User: The target is a GIY-YIG domain-containing protein: MKAELQKIIADFVKVAKLAEIKIELEDISIEFLNCPHTPPVDIPKGKIAVYAFFYNQNCLKVGQFGKKSKARYTSQHYNPNSSKSNLAKNILKHQNILSLSGLNNHNISEWIKTNTDRVNILIDTDFGKLVISLMEAFLHCRFDPVFDGSSVNNRC

The starting design is a 93-residue minibinder: MSKEEKKEVVEILLELIKNKEEVVIPLSKIASLLGKDYEDVVDDIDQFFYSDEFTKIMHKEGWSYELIGEDEDGRPLNIKFSYTEKRKKELAQ

Folding the sequences together gives this model.
Amino acid sequence: MKAELQKIIADFVKVAKLAEIKIELEDISIEFLNCPHTPPVDIPKGKIAVYAFFYNQNCLKVGQFGKKSKARYTSQHYNPNSSKSNLAKNILKHQNILSLSGLNNHNISEWIKTNTDRVNILIDTDFGKLVISLMEAFLHCRFDPVFDGSSVNNRC
Amino acid sequence: MSKEEKKEVVEILLELIKNKEEVVIPLSKIASLLGKDYEDVVDDIDQFFYSDEFTKIMHKEGWSYELIGEDEDGRPLNIKFSYTEKRKKELAQ
Repeated sequence: MKAELQKIIADFVKVAKLAEIKIELEDISIEFLNCPHTPPVDIPKGKIAVYAFFYNQNCLKVGQFGKKSKARYTSQHYNPNSSKSNLAKNILKHQNILSLSGLNNHNISEWIKTNTDRVNILIDTDFGKLVISLMEAFLHCRFDPVFDGSSVNNRC
Repeated sequence: MSKEEKKEVVEILLELIKNKEEVVIPLSKIASLLGKDYEDVVDDIDQFFYSDEFTKIMHKEGWSYELIGEDEDGRPLNIKFSYTEKRKKELAQ
């Protein structure tokens, strides 16, 4: 997983250079949170990120954190108490396609921490929203996440 | 957020929601009652409200909650409180 992710990030740098973006592999840091994991308590100062969650080697969800997204970095995806879709709600709604049962609002947060791997791919905020959005789109293609799949990801 | 800040937020919420079966509180009102600018505290408040710690505290007090609405940055605008199912059953007797 770690070696394959490093290759994928190197491929992203190649794509970014074709778009004339001045980013190097050294500008990208990767935080691995292998299960069982403790969610981060803060986003690193001056950073934006793309995140991904994995279960049984399948990518569940890919998204981005901006400078005003502290809760998304630390807690939101583990908590089902939101009107908007997040990882916890998606797992609860679709647990049968993951071959799971017995998950509910009371146990989902602990289940995510103990059973999923998480990666955060961080860059300096100064790279801007277009660069992080390009990275997110690239990783959507490479990881093909189960959740938040667009109509693009569902075309067969 | 510090332990004392978390306690203050919970005390504010419990006072606002007491004797109401269901209520929606704007997060900006919570910031105002703390005497703080919304933009200075909202990320910490959101992080706390999404934590297991907050869920546990509110359930112990007999409340379920849901974060609703979004600003342009995807942060919730409001928090909705309602009685837990256990509390609803007890009141129905």

How does it sit?

Reply: All structures and binding outcomes here are computed, not measured. The binder's third helix lies against target Lys70 and the residues after it, while its fourth reaches Ser109 and Lys113. Its second strand pairs with the target loop at Asn81 and Ser83, and the acidic binder loop that follows meets target Lys68 and Lys84.

User: The first trial swaps binder tyrosine 50 to isoleucine and glutamate 70 to lysine. Tyr50 nestles among target Ala71, Ser75, Gln76, Asn79 and Ser82; Glu70 forms a salt bridge with target Lys84. Briefly, what happens to binding?

Reply: It is predicted to suffer badly, and no reliable binding arrangement emerges. Lost ring packing and repulsion from target Lys84 could both contribute.

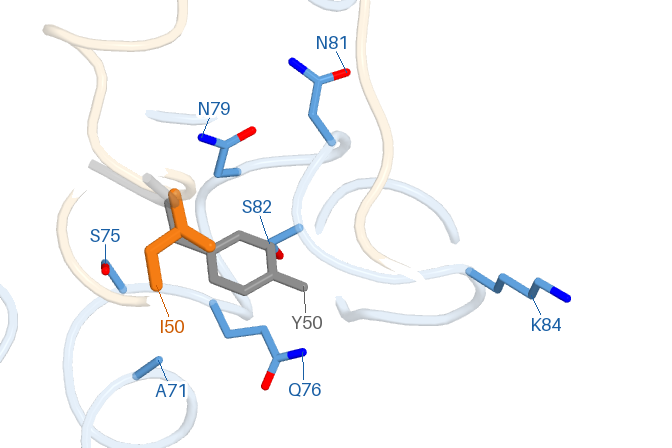
Tyrosine 50 to isoleucine, with the old side chain gray, the new orange, and target residues, including Gln76 and Asn79, blue. Each close-up shows one of several predicted models, with close polar atoms joined by dashes; some don't hold up in repeat predictions, and the text doesn't count them.

User: Binder Ile68 rests against target Ser83. How does isoleucine 68 to glutamate rank against the best design so far?

Reply: The starting design is predicted to bind more strongly. The variant's placement is uncertain; a charge may suit this contact poorly.

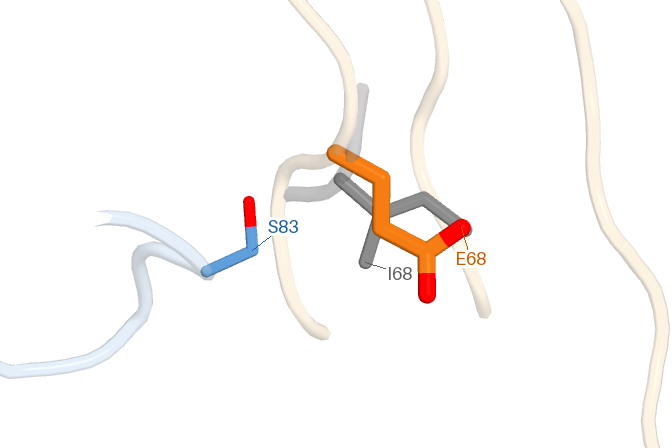
Isoleucine 68 to glutamate, beside target Ser83.

User: Binder Phe49 only grazes target Asn79. Does phenylalanine 49 to tryptophan reduce binding?

Reply: Yes, sharply, in the prediction, leaving no convincing fit. So faint a contact doesn't explain that, though the larger ring might disturb the binder's own packing.

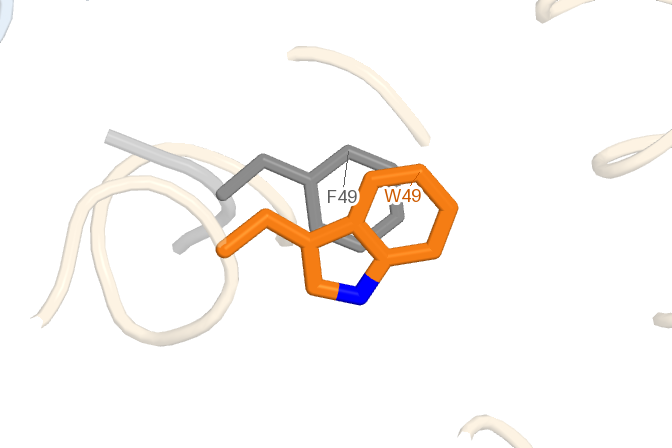
Phenylalanine 49 to tryptophan, with no target residue near enough to draw.

User: Binder Asp44 forms a salt bridge with target Lys70. After aspartate 44 to tyrosine, is binding more or less avid?

Reply: Much less avid, as modelled, with no dependable docking. A bulky, neutral ring probably cannot replace that charge pairing.

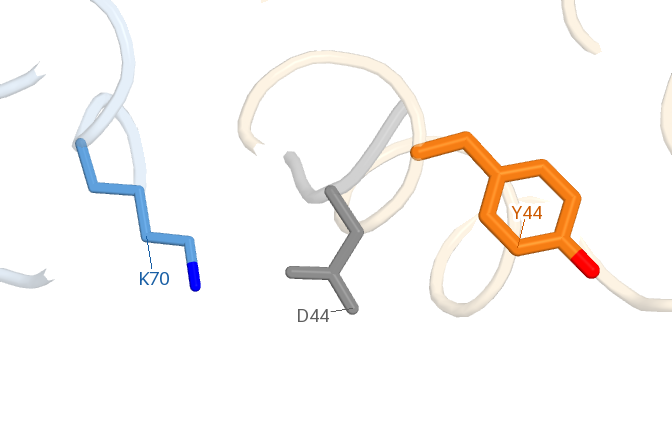
Aspartate 44 to tyrosine, beside target Lys70.

User: Binder Tyr65 hydrogen-bonds to target Asn79 and Asn81, and binder Arg75 brushes target Lys68. Characterise the effect of tyrosine 65 to asparagine with arginine 75 to aspartate.

Reply: Very unfavourable: predicted binding suffers, and the complex is poorly defined. Asparagine may be too short to reach tyrosine's partners, but either swap could be responsible.

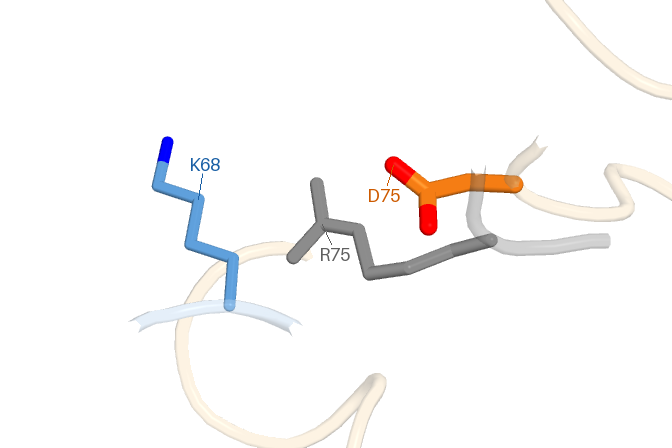
Arginine 75 to aspartate near target Lys68, with the variant laid onto the earlier design's pose.

User: Binder Gln47 hydrogen-bonds to target Lys70 and the Val41 backbone, while binder Ile68 meets target Ser83. Rank glutamine 47 to threonine plus isoleucine 68 to asparagine against the best design so far.

Reply: They look equivalent in the prediction, so the starting design stays. Thr47 only skims target Lys70, Ala71, Thr74 and Ser75, and Asn68 skims Ser83. Binder Glu66 also loses its hydrogen bond to target Ser83. The lost bonds may be worth little, since water competes for exposed polar groups.

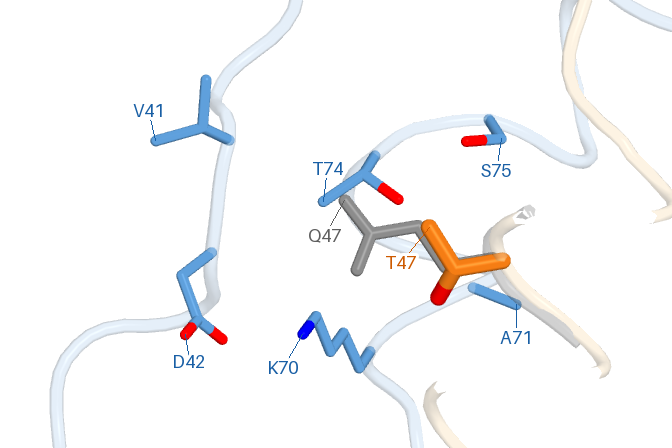
Glutamine 47 to threonine, among target residues including Val41, Lys70 and Thr74.

User: Binder Glu66 contacts target Ser82 and Ser83, Leu67 pairs backbones with Asn81 and Ser83, and Glu70 bridges to Lys84. Briefly, what do glutamate 66 to valine, leucine 67 to tryptophan and glutamate 70 to glycine do together?

Reply: They greatly impair predicted binding, and the binder finds no clear seat. Tryptophan might crowd the strand pairing, or glycine loosen the loop.

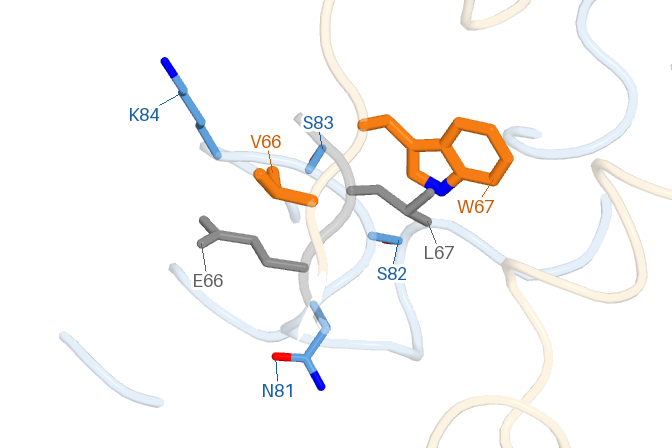
Glutamate 66 to valine and leucine 67 to tryptophan, along target Asn81 through Lys84.

User: Binder Asp52 bonds to target Ser109 and Lys113, while Leu67 and Glu70 hold the target loop. Do aspartate 52 to threonine, leucine 67 to glutamate and glutamate 70 to arginine reduce binding?

Reply: Yes, a large drop is predicted, with no trustworthy contacts to read. Removing acidic partners of target lysines is a plausible cause, though the swaps aren't separated.

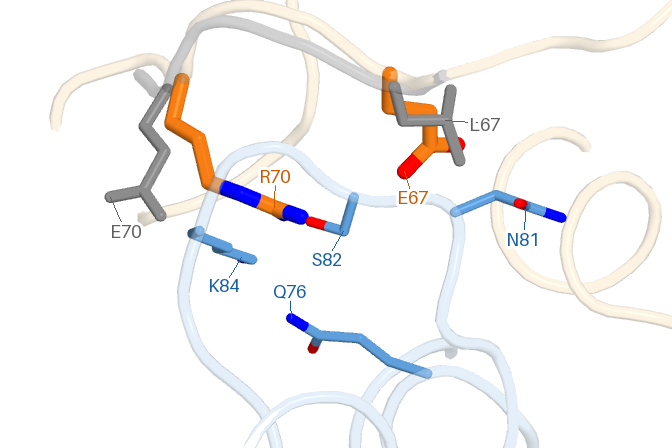
Glutamate 70 to arginine and leucine 67 to glutamate near target Gln76, Asn81, Ser82 and Lys84, overlaid on the earlier design's pose.

User: Binder Glu39 has no steady partner, Gln47 reaches target Val41 and Lys70, and Asp52 reaches Ser109 and Lys113. After glutamate 39 to isoleucine, glutamine 47 to arginine and aspartate 52 to glutamate, is binding more or less avid?

Reply: Far less avid, by prediction, and the docking is unresolved. Arginine may repel target Lys70, and glutamate may overshoot where aspartate fits.

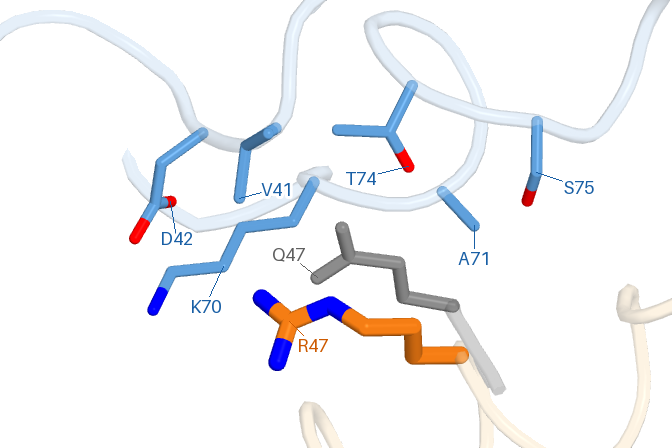
Glutamine 47 to arginine, among target residues including Val41, Asp42 and Lys70.

User: Binder Asp43 leans on target Lys70, Asp52 holds Ser109 and Lys113, and Thr55 brushes Asn79 and Asn81. Characterise aspartate 43 to glutamate, aspartate 52 to alanine and threonine 55 to valine together.

Reply: Strongly unfavourable for computed binding, with no settled interface. Alanine cannot make Asp52's polar bonds, which may matter, but the other swaps could share the blame.

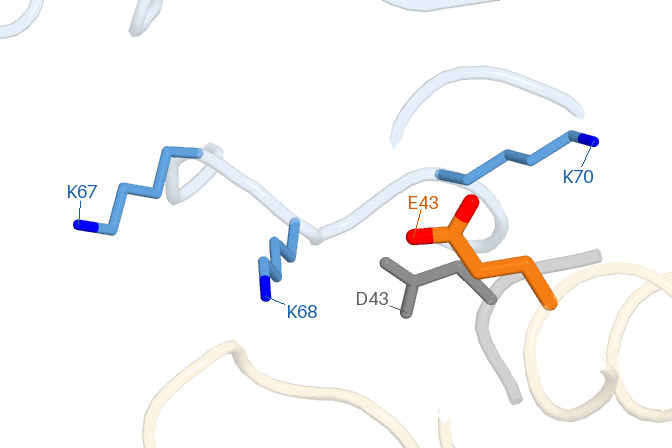
Aspartate 43 to glutamate, near target Lys67, Lys68 and Lys70.

User: Binder Tyr50 touches target Ala71, Ser75, Gln76, Asn79 and Ser82. Briefly, what does tyrosine 50 to alanine do alone?

Reply: It impairs predicted binding and leaves the placement in doubt. A methyl group probably cannot cover the surface that the ring does.

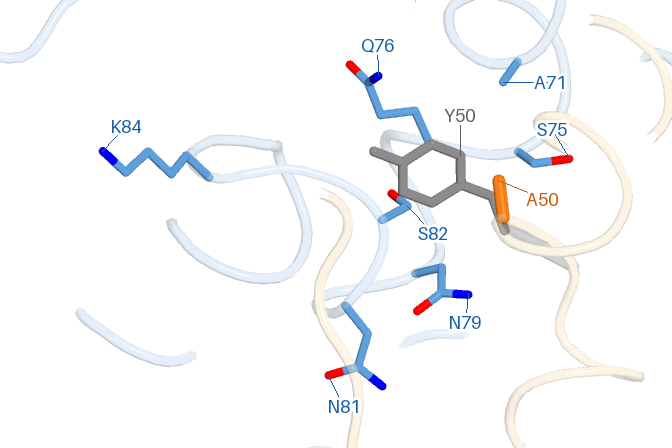
Tyrosine 50 to alanine, facing target residues including Ser75, Gln76 and Asn79.

User: Binder Gly74 hydrogen-bonds through its backbone to target Lys84. Rank glycine 74 to glutamate against the best design so far.

Reply: The variant appears stronger in the prediction and is carried forward. Glu74 lies against target Arg72 and forms salt bridges with it and Lys84. The gain likely comes from placing an acid between positive charges, where there was no side chain.

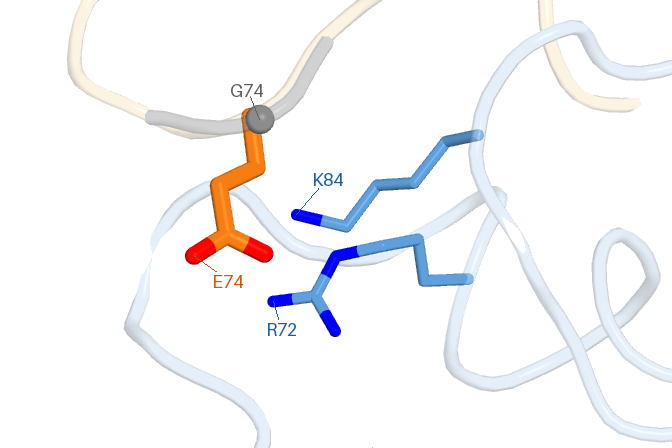
Glycine 74 to glutamate, with target Arg72 and Lys84.

User: Binder Tyr65, Glu66 and Leu67 line the target loop from Asn79 to Ser83. Do tyrosine 65 to phenylalanine, glutamate 66 to lysine and leucine 67 to phenylalanine reduce binding?

Reply: Yes, predicted binding falls far below the Glu74 design's, without a credible complex. The missing hydroxyl, reversed charge or added bulk could each upset this strand.

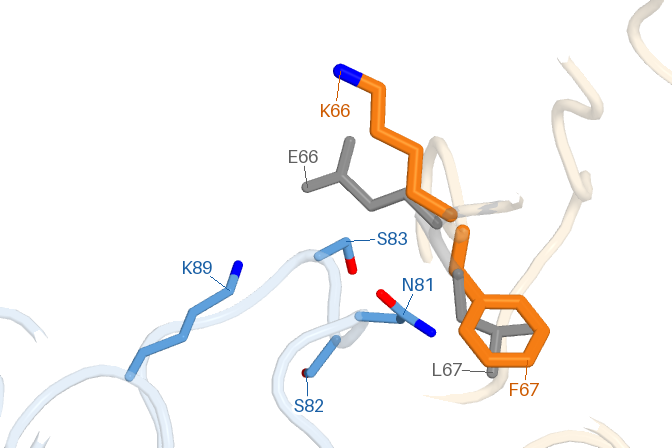
Leucine 67 to phenylalanine and glutamate 66 to lysine, near target Asn81, Ser82, Ser83 and Lys89.

User: Binder Ser51, between the third and fourth helices, lightly touches target Asn79. After serine 51 to asparagine, is binding more or less avid?

Reply: Less avid, as modelled. Asn51 still hardly meets Asn79. Binder Gln47 shifts its packing from target Thr74 to Lys70, while binder Asp43 and Glu66 lose theirs on target Lys70 and Ser82, respectively. The larger residue may nudge the helix junction.

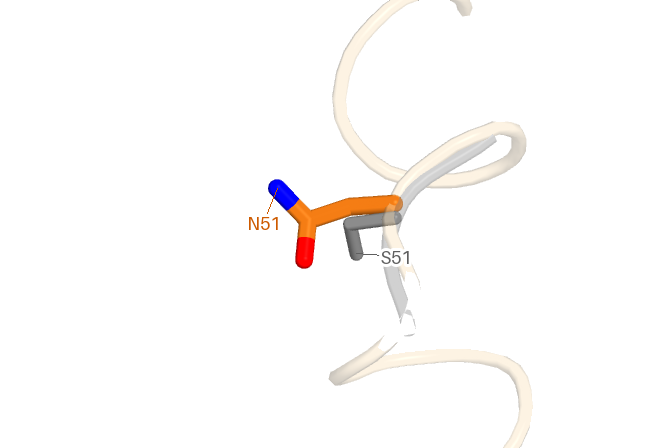
Serine 51 to asparagine, with no target residue close enough to show.

User: Binder Glu66 contacts target Ser82 and Ser83, and Glu70 pairs with target Lys84. Characterise glutamate 66 to isoleucine with glutamate 70 to phenylalanine.

Reply: Favourable: predicted binding improves, and both swaps join Glu74. Ile66 covers target Asn81, Ser82 and Ser83, and Phe70 rests on Ser83 and Lys84. Binder Tyr50 loses contact with target Ser82, and Glu74 loses its bridge to Lys84. Nonpolar packing seems to outweigh these losses: isoleucine suits strands, and a ring can lie along lysine's carbon chain. Neither swap can be credited alone.

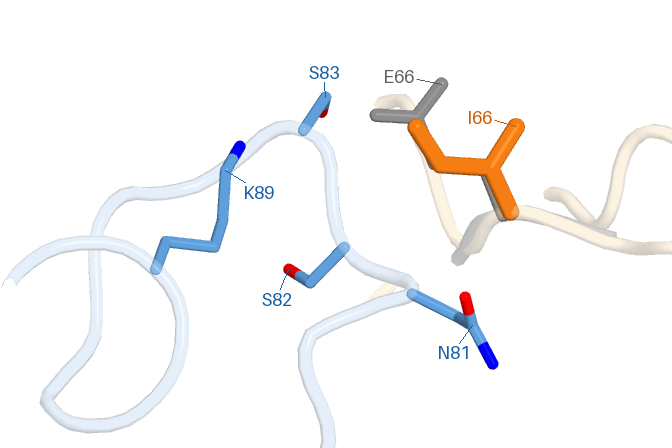
Glutamate 66 to isoleucine, near target Asn81, Ser82, Ser83 and Lys89.

User: Binder Asp52 hydrogen-bonds to target Ser109 and bridges to Lys113. Briefly, how does aspartate 52 to valine affect binding?

Reply: It severely impairs predicted binding. Val52 merely grazes Ser109. Farther away, binder Phe70 loses its packing on target Ser83, and binder Asp73 its bridge to target Lys68. This lone swap suggests that Asp52's polar bonds help position the whole binder.

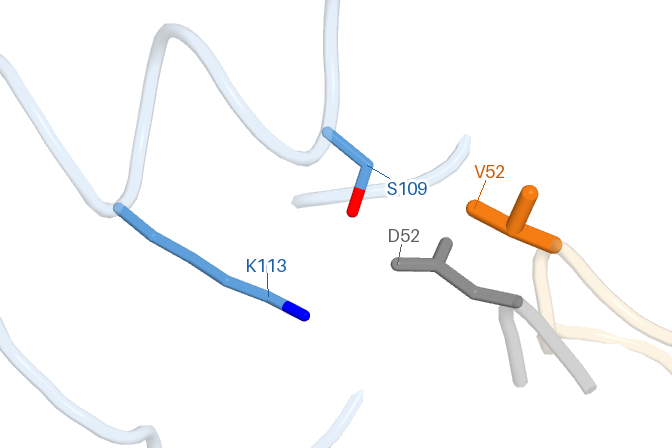
Aspartate 52 to valine, opposite target Ser109 and Lys113.

User: Binder Asp46, Phe49 and His59 make glancing contact with target Ala71, Asn79 and His106, respectively. Rank aspartate 46 to alanine, phenylalanine 49 to leucine and histidine 59 to tyrosine, together, against the best design so far.

Reply: The variant is predicted to be stronger, and all three swaps are kept. Ala46 and Leu49 remain marginal contacts, but Tyr59 now presses against target His106. Binder Tyr50 regains its packing and hydrogen bond with target Ser82, and Gln47 gains packing against target Lys70. The tyrosine may extend the interface, though the other swaps could help seat the third helix.

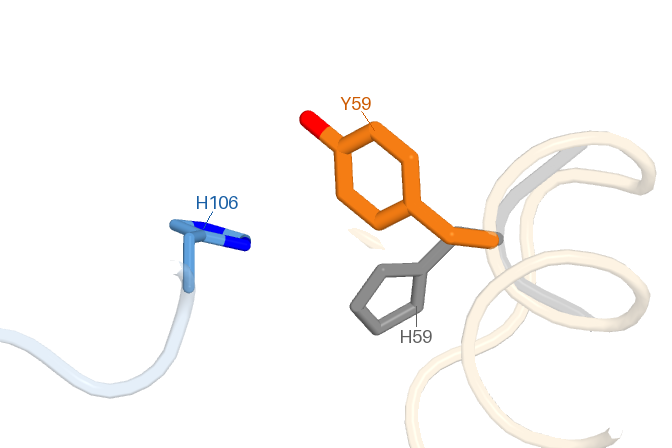
Histidine 59 to tyrosine, beside target His106.

User: Which design is best overall?

Reply: The one carrying Ala46, Leu49, Tyr59, Ile66, Phe70 and Glu74: MSKEEKKEVVEILLELIKNKEEVVIPLSKIASLLGKDYEDVVDDIAQFLYSDEFTKIMYKEGWSYILIGFDEDERPLNIKFSYTEKRKKELAQ

It is predicted to bind far better than the start, with a confidently modelled interface.

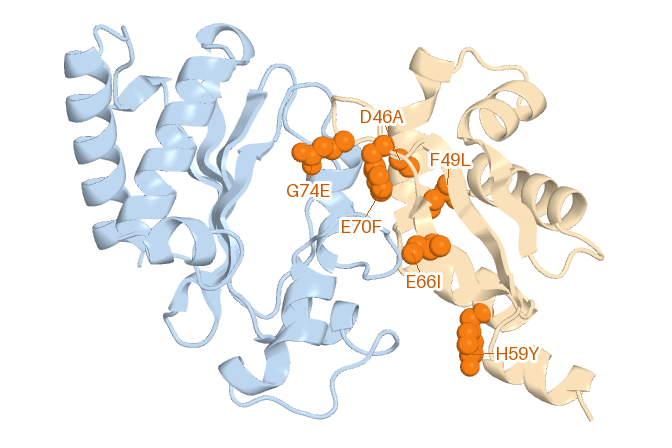
The final complex, with the target pale blue, the binder pale orange and side chains that differ from the start as orange spheres.

User: What does this target want from a binder?

Reply: The predictions favour acids facing its positive charges: binder Asp44 at target Lys70, Asp52 at Lys113, Asp73 at Lys68 and Glu74 at Arg72. Between them, they favour binder Tyr50's broad packing, Tyr65's hydrogen bond to target Asn79, and Leu67's backbone pairing with target Asn81 and Ser83. Nonpolar or aromatic side chains at binder positions 59, 66 and 70 also look useful, though the evidence comes only from combined swaps.

On the binder, they argue against removing the acids at 44 or 52, shrinking Tyr50, or introducing tryptophan at 49, asparagine at 51 or glutamate at 68. Every variant that adds a positive charge or replaces Leu67 also fares poorly, though always alongside other swaps.